# Nanobody substitutions against a phosphotransferase IIA component

The nanobody studied here covers a helical surface on the lichenan-specific phosphotransferase enzyme IIA component from Clostridium, where hydrophobic side chains lie among small polar and charged ones. All structures and binding effects described here are computed, and none is measured.

Target sequence: MEGMELIAFNIISNVGTAKSMGIQALIKGRGGNVEEAEKLLEDASVFMREGHKSHAQLIQEEAKGNKQELSLILMHAEDQLMASEIILSLAKEILYMQKEINDLKKK

Starting nanobody (VHH): EVQLVESGGGLVQPGRSLTLSCAASGFTLSGNVAGWYRQAPGKQRELVAAIMGEPTYYADSVKGRFTISRDNAKNSIYLQMNSLRPEDTALYYCAAVDSAKDSTQWGQGTQVTVSS

Computed backbone of the complex, before any changes:
Amino acid sequence: MEGMELIAFNIISNVGTAKSMGIQALIKGRGGNVEEAEKLLEDASVFMREGHKSHAQLIQEEAKGNKQELSLILMHAEDQLMASEIILSLAKEILYMQKEINDLKKK
Amino acid sequence: EVQLVESGGGLVQPGRSLTLSCAASGFTLSGNVAGWYRQAPGKQRELVAAIMGEPTYYADSVKGRFTISRDNAKNSIYLQMNSLRPEDTALYYCAAVDSAKDSTQWGQGTQVTVSS
């Protein structure tokens, strides 16, 4: 049981970092700092990958028949993982759009 | 500005103790979850201890030797590391989830080296 709480914290801390970096990338991109925005998204992927690795541990334990009890921290880890994945996917598309808008302004 | 500032790392001999500190500014630790990570050379970063309100949690590799604590008056968390071993050598980071901003803050890391 104690191991599941540590895994949940590891998911939340890493994907929360990735989400924050994705949002900051959009702020930088809107400000014209596209190179910095792209770097933030690359770095965010590292944190997202760590979150997925920790989540995979939960899936593997359940597949072995080691059923986990539900808890608020575990449910929060699941919702933050999904939220962060969506935000990073959208941030990549929005940054592309920001780059095209910036190019159009230059003509 | 939200910051976590770590201190207390150093070179110690096996079997000795060391206390790491992590001071938060710009947000309150008492209402948030926090923990300590470490990363040894060539290894993946691992969570070694977490404090979630009053309960504390530990990785099996440090259970019984390390103690995480929080001092709300100083807005700080600590890691008391006893009976240190060479395999505890790593860069130690604190991390805290700032629920008000829905983000995770990381410290810069403090080096702990356990060597003869």

Residues are numbered sequentially along each chain, without an antibody numbering scheme. In the starting model, the binder's Val33, Tyr37, Leu47, Ala50 and Met52 gather around target Phe9. CDR3, the last of the binder's three variable loops, reaches target Ile12, Ser13 and Lys19.

Each step alters the running best and is compared with it. Substitutions are carried forward only when predicted binding improves.

## Step 1. What does S103F do in CDR3?

Prediction: Computed binding goes up, and S103F is carried forward. The binder's Ser103 only grazes target Gly16 and Ser20, whereas phenylalanine rests against Lys19, Ser20 and Ile23. The ring probably helps by covering nonpolar surface beyond serine's reach. Elsewhere, binder Met52 meets target Ile73, and hydrogen bonds form from the binder's Lys101 backbone to target Lys19 and from its Asp102 to target His76.

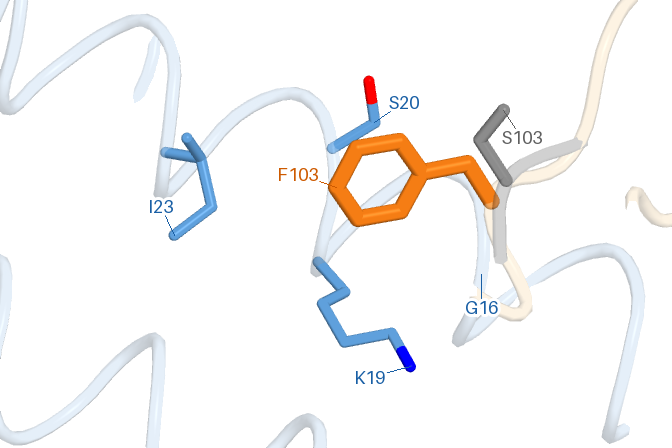
S103F is shown with the old side chain in gray, the new one in orange, and target Gly16, Lys19, Ser20 and Ile23 in blue. Dashes in these pictures mark polar contacts in a single prediction; a bond that most other predictions lack is treated as absent in the text.

## Step 2. How does G35I in CDR1 fare?

Prediction: G35I is computed to be unfavorable. Binder Gly35 hardly reaches target Phe9, and isoleucine makes only glancing contact with Phe9 and Ser13. Some contacts appear nearby, including binder Tyr57 with target Phe9, but the binder's Tyr37, Met52 and Tyr57 lose their packing against target Phe9, Glu5 and Leu6, respectively. The added side chain seems to unsettle its neighbors while contributing little itself.

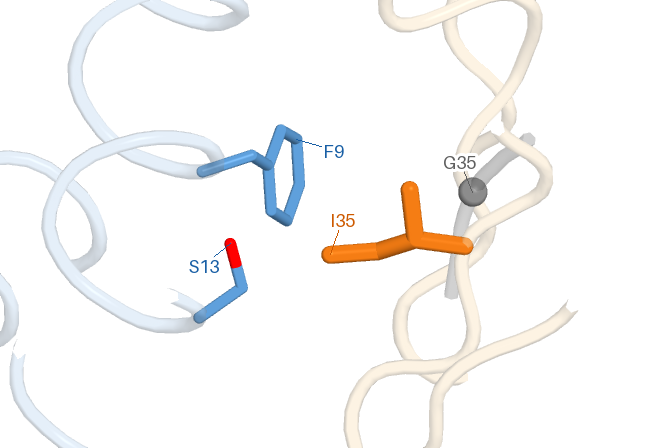
G35I is shown beside target Phe9 and Ser13.

## Step 3. What follows from F103R in CDR3?

Prediction: Computed binding goes down sharply. Phenylalanine lies against target Lys19, Ser20 and Ile23, but the arginine variant cannot be placed reliably on the target. A positive charge near Lys19 might be a liability in this design, though there are no new contacts to test that idea against.

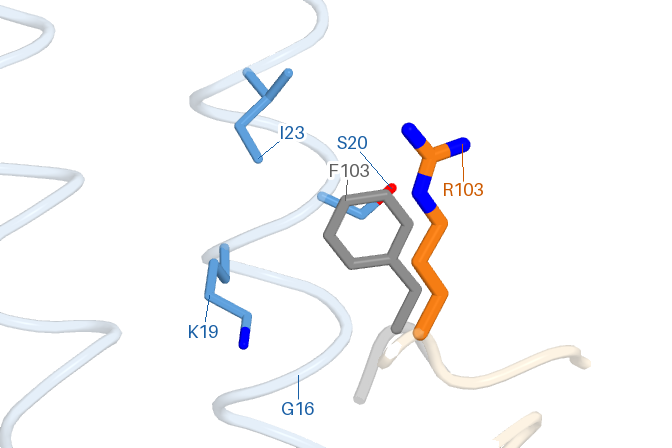
F103R is shown with target Gly16, Lys19, Ser20 and Ile23.

## Step 4. What do V97P and D102E do together in CDR3?

Prediction: The pair is predicted to diminish binding. Proline keeps valine's contact with target Ile12 and adds Phe9. Glutamate still touches target Gln80, but exchanges aspartate's hydrogen bond to His76 for a salt bridge and a backbone hydrogen bond with Lys19. Binder Tyr37 also loses its hydrogen bond to target Ser13, and binder Lys101 and Phe103 let go of target Lys19. These losses may outweigh the gains, although neither substitution can be blamed alone.

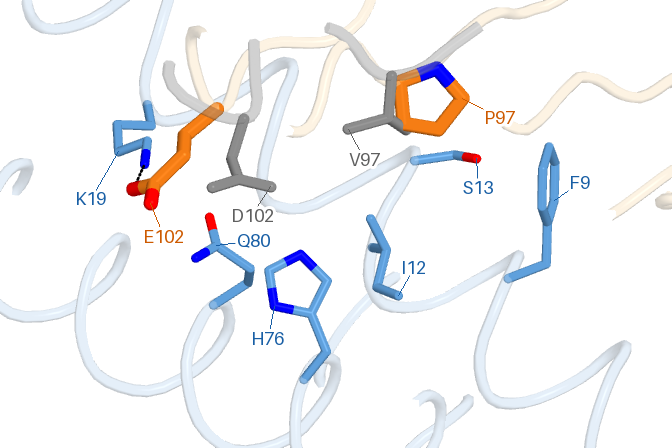
V97P and D102E appear with target Phe9, Ile12, Lys19, His76 and Gln80.

## Step 5. What is the effect of G35A in CDR1?

Prediction: G35A is computed to be strongly unfavorable. Glycine makes only marginal contact with target Phe9, yet adding a methyl group leaves the model without a dependable binding arrangement. The position may need glycine's small size or backbone freedom, but contacts do not explain why alanine fares worse than the larger isoleucine.

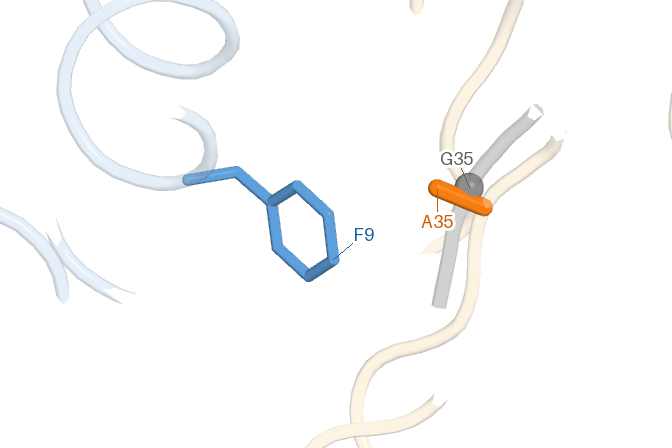
G35A is shown next to target Phe9.

## Step 6. How does CDR3 respond to V97Y with D102H?

Prediction: Computed binding drops steeply. In the running best, binder Val97 touches target Ile12, while binder Asp102 hydrogen-bonds to target His76 and lies against Gln80. With both replaced by larger, ring-bearing residues, no trustworthy complex emerges. Crowding is plausible, but it cannot be assigned to either position.

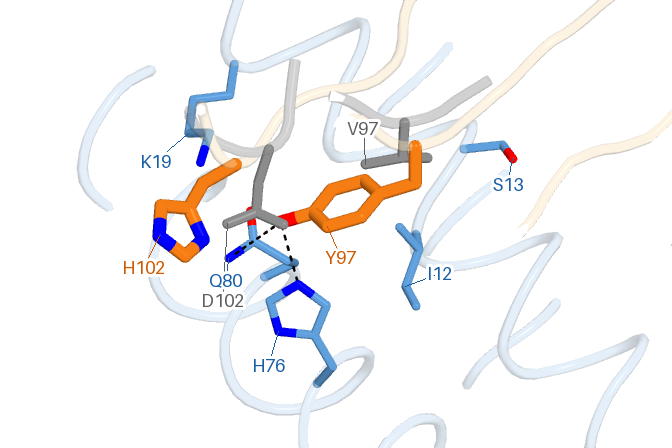
V97Y and D102H appear with target Ile12, Ser13, Lys19, His76 and Gln80.

## Step 7. What comes of Y57F in CDR2 with K101T in CDR3?

Prediction: The pair is predicted to boost binding, and both substitutions join the running best. Phenylalanine sits against target Glu5 and Leu6 as tyrosine does, and threonine preserves the backbone hydrogen bond to target Lys19. The contacts therefore do not explain the gain. Removing a positive charge near Lys19 or a hydroxyl near Leu6 might help, but this step cannot separate the two.

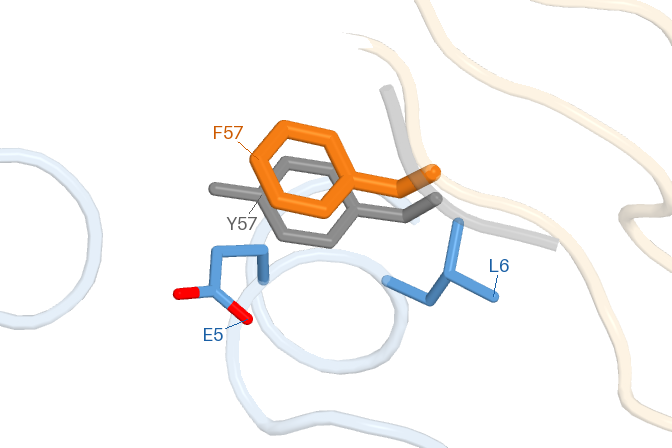
Y57F is shown with target Glu5 and Leu6.

## Step 8. How do M52W in CDR2 and F103N in CDR3 fare?

Prediction: Together they are computed to be highly unfavorable. Methionine touches target Glu5, Phe9 and Ile73, of which the rigid tryptophan keeps only Ile73. Asparagine keeps target Ser20 but gives up phenylalanine's contacts with Lys19 and Ile23. Binder Thr104 also loses target Thr17, while binder Leu47 gains target Asn10. Thinner packing at both substituted sites probably contributes, in unknown proportions.

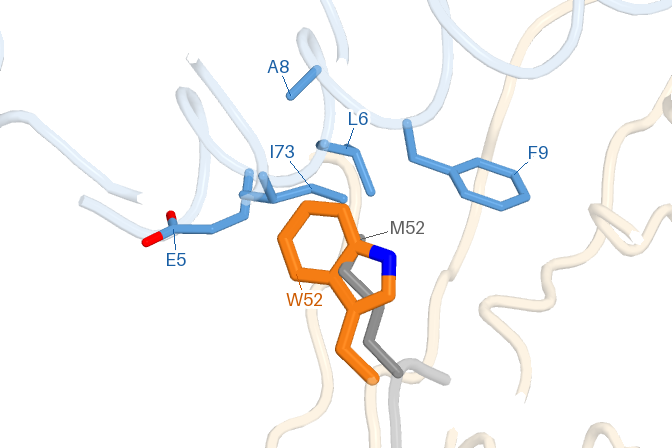
M52W is shown among target Glu5, Leu6, Ala8, Phe9 and Ile73.

## Step 9. What does T104N do in CDR3?

Prediction: Computed binding goes down by a wide margin. Binder Thr104 nestles against target Ser13, Gly16 and Thr17, hydrogen-bonds to the Ser13 backbone, and shares a backbone-to-backbone hydrogen bond with Gly16. Asparagine retains only the packing with Gly16, and binder Asp102 loses target His76 and Gln80. New contacts with target Glu2 and Lys53 apparently fail to compensate. Polarity alone seems no substitute for threonine's compact, branched shape.

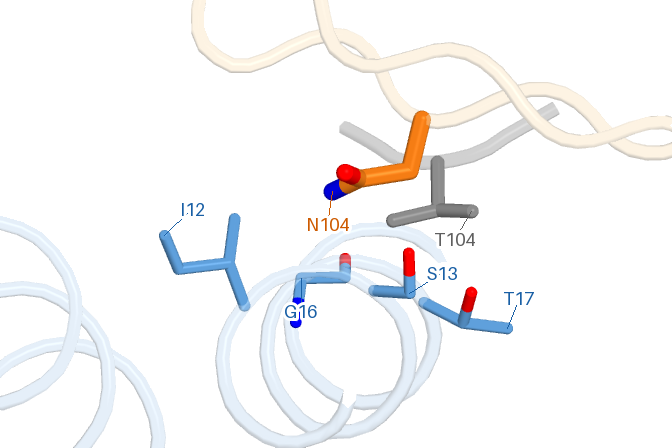
T104N is shown with target Ile12, Ser13, Gly16 and Thr17.

## Step 10. What happens with V97T in CDR3?

Prediction: V97T is expected to diminish binding. Valine contacts target Ile12 and Ser13, while threonine holds only Ile12. The two are similar in shape, so the likely cost is a hydroxyl replacing a methyl beside a hydrophobic side chain. The decline comes despite binder Phe57 reaching target Glu2 and binder Lys63 forming a salt bridge with it.

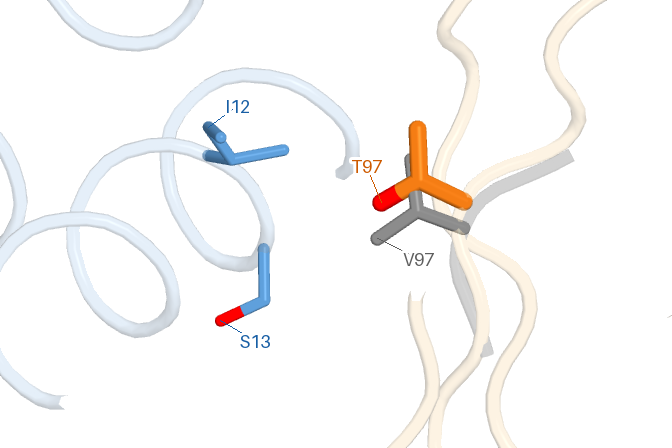
V97T is shown beside target Ile12 and Ser13.

## Step 11. How does CDR2 respond to A50M with A59Y?

Prediction: Computed binding goes down. At binder position 50, methionine extends alanine's contact with target Phe9 to Glu5 and Leu6. At position 59, alanine skims target Glu2 and Leu6, and tyrosine skims only Leu6. Binder Val97 gains target Phe9, but binder Met52 loses both Glu5 and Phe9. The new methionine may be displacing its neighbor, although its effect is not isolated.

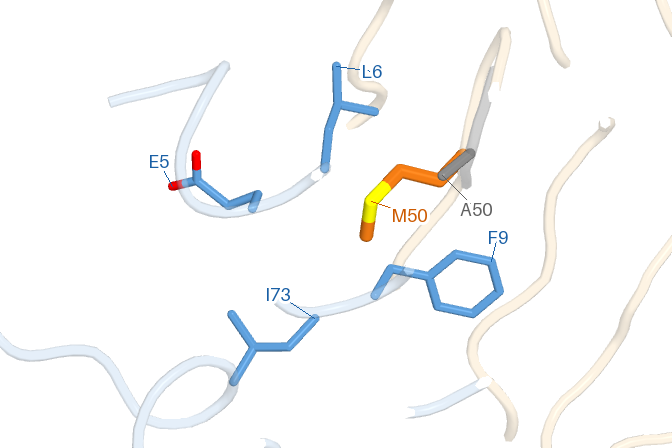
A50M appears with target Glu5, Leu6, Phe9 and Ile73.

## Step 12. What is the effect of T104L in CDR3?

Prediction: T104L is predicted to diminish binding greatly, and the variant's position on the target is uncertain. Leucine has no hydroxyl to reproduce threonine's hydrogen bond to the target Ser13 backbone. It may also be too bulky for the close approach to target Gly16 and Thr17.

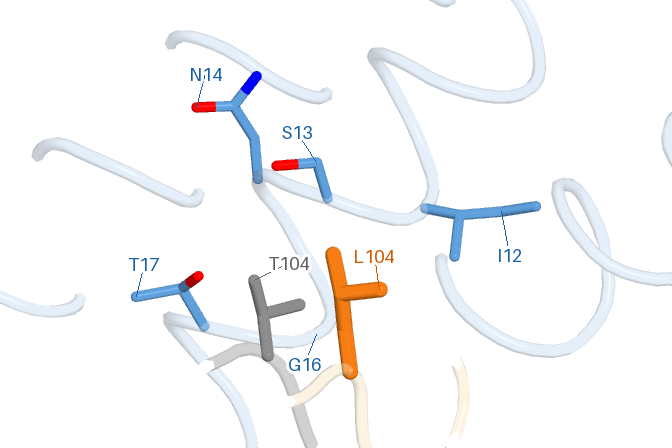
T104L is shown with target Ile12, Ser13, Asn14, Gly16 and Thr17.

## Step 13. How does T104M fare at the same position?

Prediction: T104M is computed to be very unfavorable. No reliable complex is obtained in which to look for threonine's contacts with target Ser13, Gly16 and Thr17. Methionine is more flexible than leucine, but that apparently cannot make up for extra length and a missing hydroxyl.

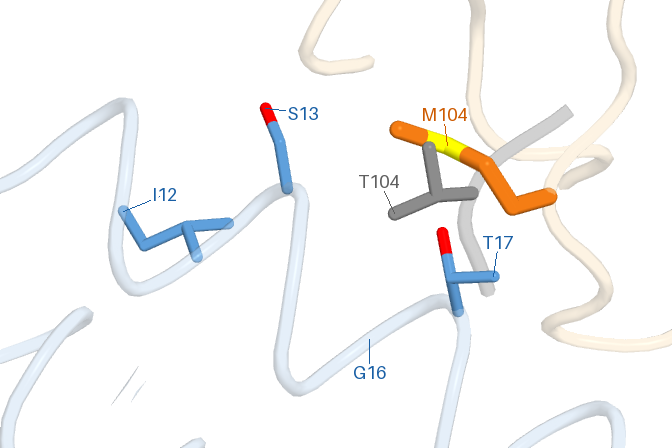
T104M appears beside target Ile12, Ser13, Gly16 and Thr17.

## Step 14. What do F103S and T104S do together in CDR3?

Prediction: Computed binding falls far below that of the running best, and the model finds no convincing placement. F103S removes the ring that covers target Lys19, Ser20 and Ile23. T104S keeps a hydroxyl but removes a methyl from the residue lying along target Ser13, Gly16 and Thr17. Step 1 suggests that losing the ring costs something, so the effect of T104S alone remains open.

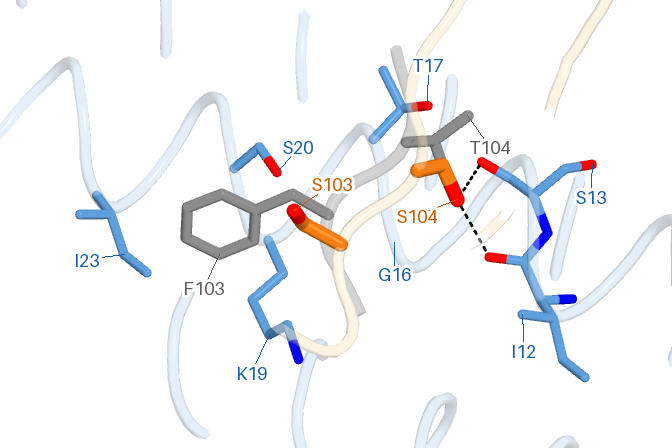
F103S and T104S are shown with target Ser13, Gly16, Thr17, Lys19, Ser20 and Ile23.

## Step 15. What follows from G35N in CDR1?

Prediction: G35N is expected to diminish binding severely. A polar amide replaces the glycine at the fringe of target Phe9, and the resulting complex is too uncertain to interpret. Small, branched and polar replacements all fare worse than glycine, which suggests a structural role beyond its faint direct contact.

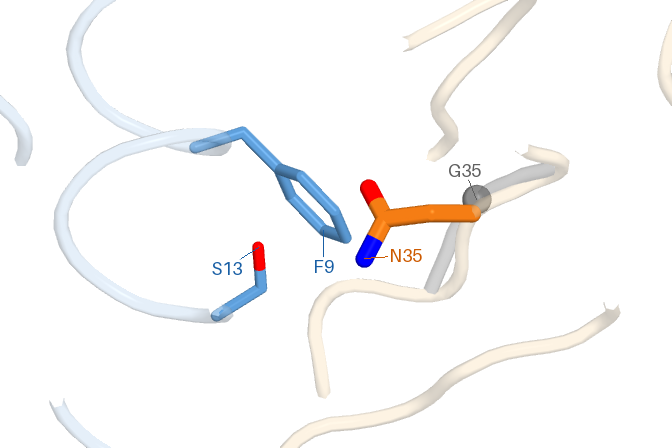
The G35N variant is laid onto the earlier design's pose, with target Phe9 and Ser13.

## Step 16. What comes of V33L in CDR1 with Y58F in CDR2?

Prediction: Computed binding goes up, and both substitutions are carried forward. Valine touches only target Phe9, whereas the longer leucine also reaches Ile12 and Ile73. Binder position 58 stays peripheral, with tyrosine brushing target Glu2 and Leu6 and phenylalanine brushing Leu6. Fuller coverage of the hydrophobic patch is a plausible reason for the gain, but neither substitution is tested alone.

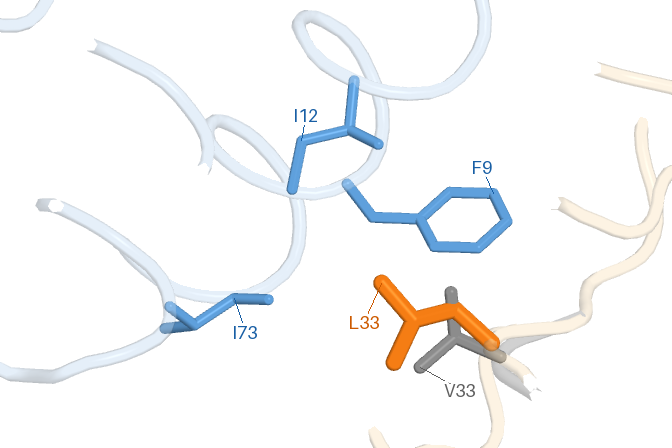
V33L is shown with target Phe9, Ile12 and Ile73.

## Step 17. What does M52L do in CDR2?

Prediction: Computed binding is essentially unchanged, so the running best keeps methionine. Leucine holds target Glu5 and Phe9 but loses Ile73. Hydrogen bonds to target Lys19 and Gln80 disappear, while binder Gln44 gains one to target Lys53 and binder Leu47 meets target Asn10. These changes may offset each other, with a similarly sized nonpolar side chain serving about as well.

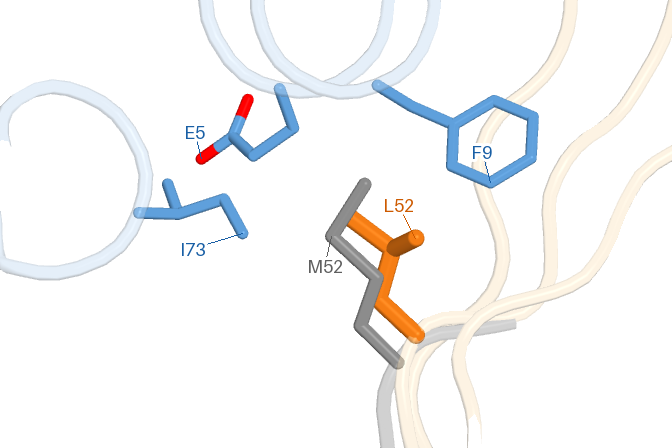
M52L appears with target Glu5, Phe9 and Ile73.

## Step 18. How does CDR2 respond to M52K with F57Y?

Prediction: The pair is computed to be strongly unfavorable. Methionine fits against target Glu5, Phe9 and Ile73, while lysine scarcely reaches Ile73. Tyrosine keeps phenylalanine's contact with target Glu5 but trades Leu6 for Glu2. A charged side chain probably suits this hydrophobic patch poorly, although reversing Y57F may also contribute.

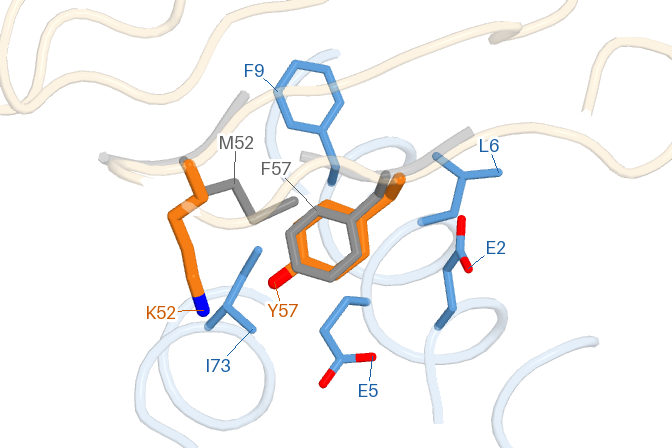
M52K and F57Y are shown with target Glu2, Glu5, Leu6, Phe9 and Ile73.

## Step 19. What does F103R do in CDR3 of the present running best?

Prediction: F103R is computed to be roughly neutral, and phenylalanine stays. Arginine covers the same target residues, Lys19, Ser20 and Ile23, and adds a hydrogen bond to Ser20. Binder Thr104 gains one to the target Thr17 backbone. Arginine's long carbon chain can apparently stand in for the ring here, so charge alone cannot explain step 3. The two backgrounds differ by V33L, Y57F, Y58F and K101T. Removal of the binder's nearby Lys101 might make arginine easier to accommodate, but this is untested.

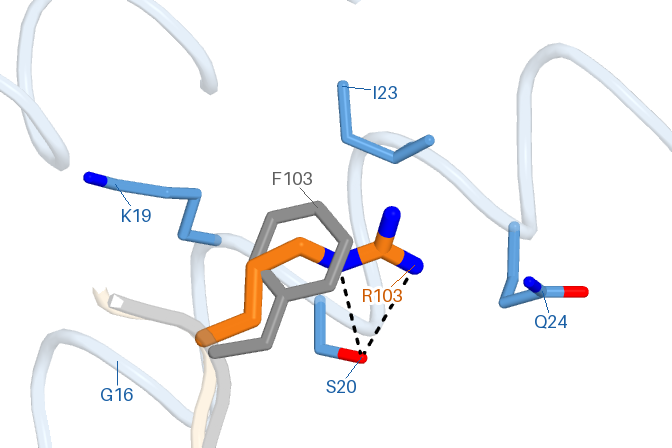
F103R is shown with target Gly16, Lys19, Ser20, Ile23 and Gln24.

## The overall best design

The best design comes from step 16 and carries V33L, Y57F, Y58F, K101T and S103F. Its predicted binding is far better than that of the start, and its interface is modelled with moderate confidence.

Final sequence: EVQLVESGGGLVQPGRSLTLSCAASGFTLSGNLAGWYRQAPGKQRELVAAIMGEPTFFADSVKGRFTISRDNAKNSIYLQMNSLRPEDTALYYCAAVDSATDFTQWGQGTQVTVSS

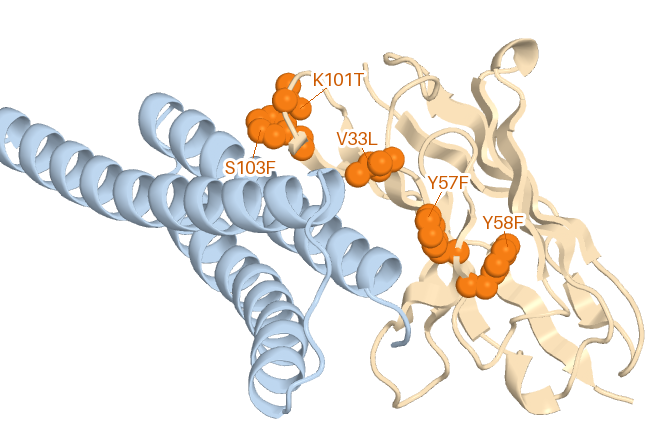
The whole final complex is shown with the target in pale blue, the binder in pale orange, and side chains that differ from the start as orange spheres.

## What this target wants from a binder

The predictions favor nonpolar side chains of moderate size around target Phe9, Ile12 and Ile73. The binder supplies Leu33, Leu47, Val97 and methionine or leucine at 52, alongside the small Ala50. Its Phe57 covers target Glu5 and Leu6, though Phe57 and Leu33 each arrive as part of a pair. In the binder's framework, Tyr37 hydrogen-bonds to target Asn10 and Ser13, and Trp106 to target Thr17, but neither is varied.

Along CDR3, the predictions favor threonine at 104, fitted closely to target Ser13, Gly16 and Thr17. Binder position 103 does best with a side chain long enough to reach target Lys19 and Ile23, such as phenylalanine, with arginine matching it in only one of two backgrounds. The binder's Thr101 backbone adds a hydrogen bond to target Lys19, and its Asp102 bonds to target His76 and Gln80.

On the binder, the predictions argue against replacing Gly35, enlarging Thr104 or making Val97 polar. Paired substitutions also cast doubt on lysine or tryptophan at 52 and on extra bulk at 50. A new contact is best judged together with the existing contacts it may displace.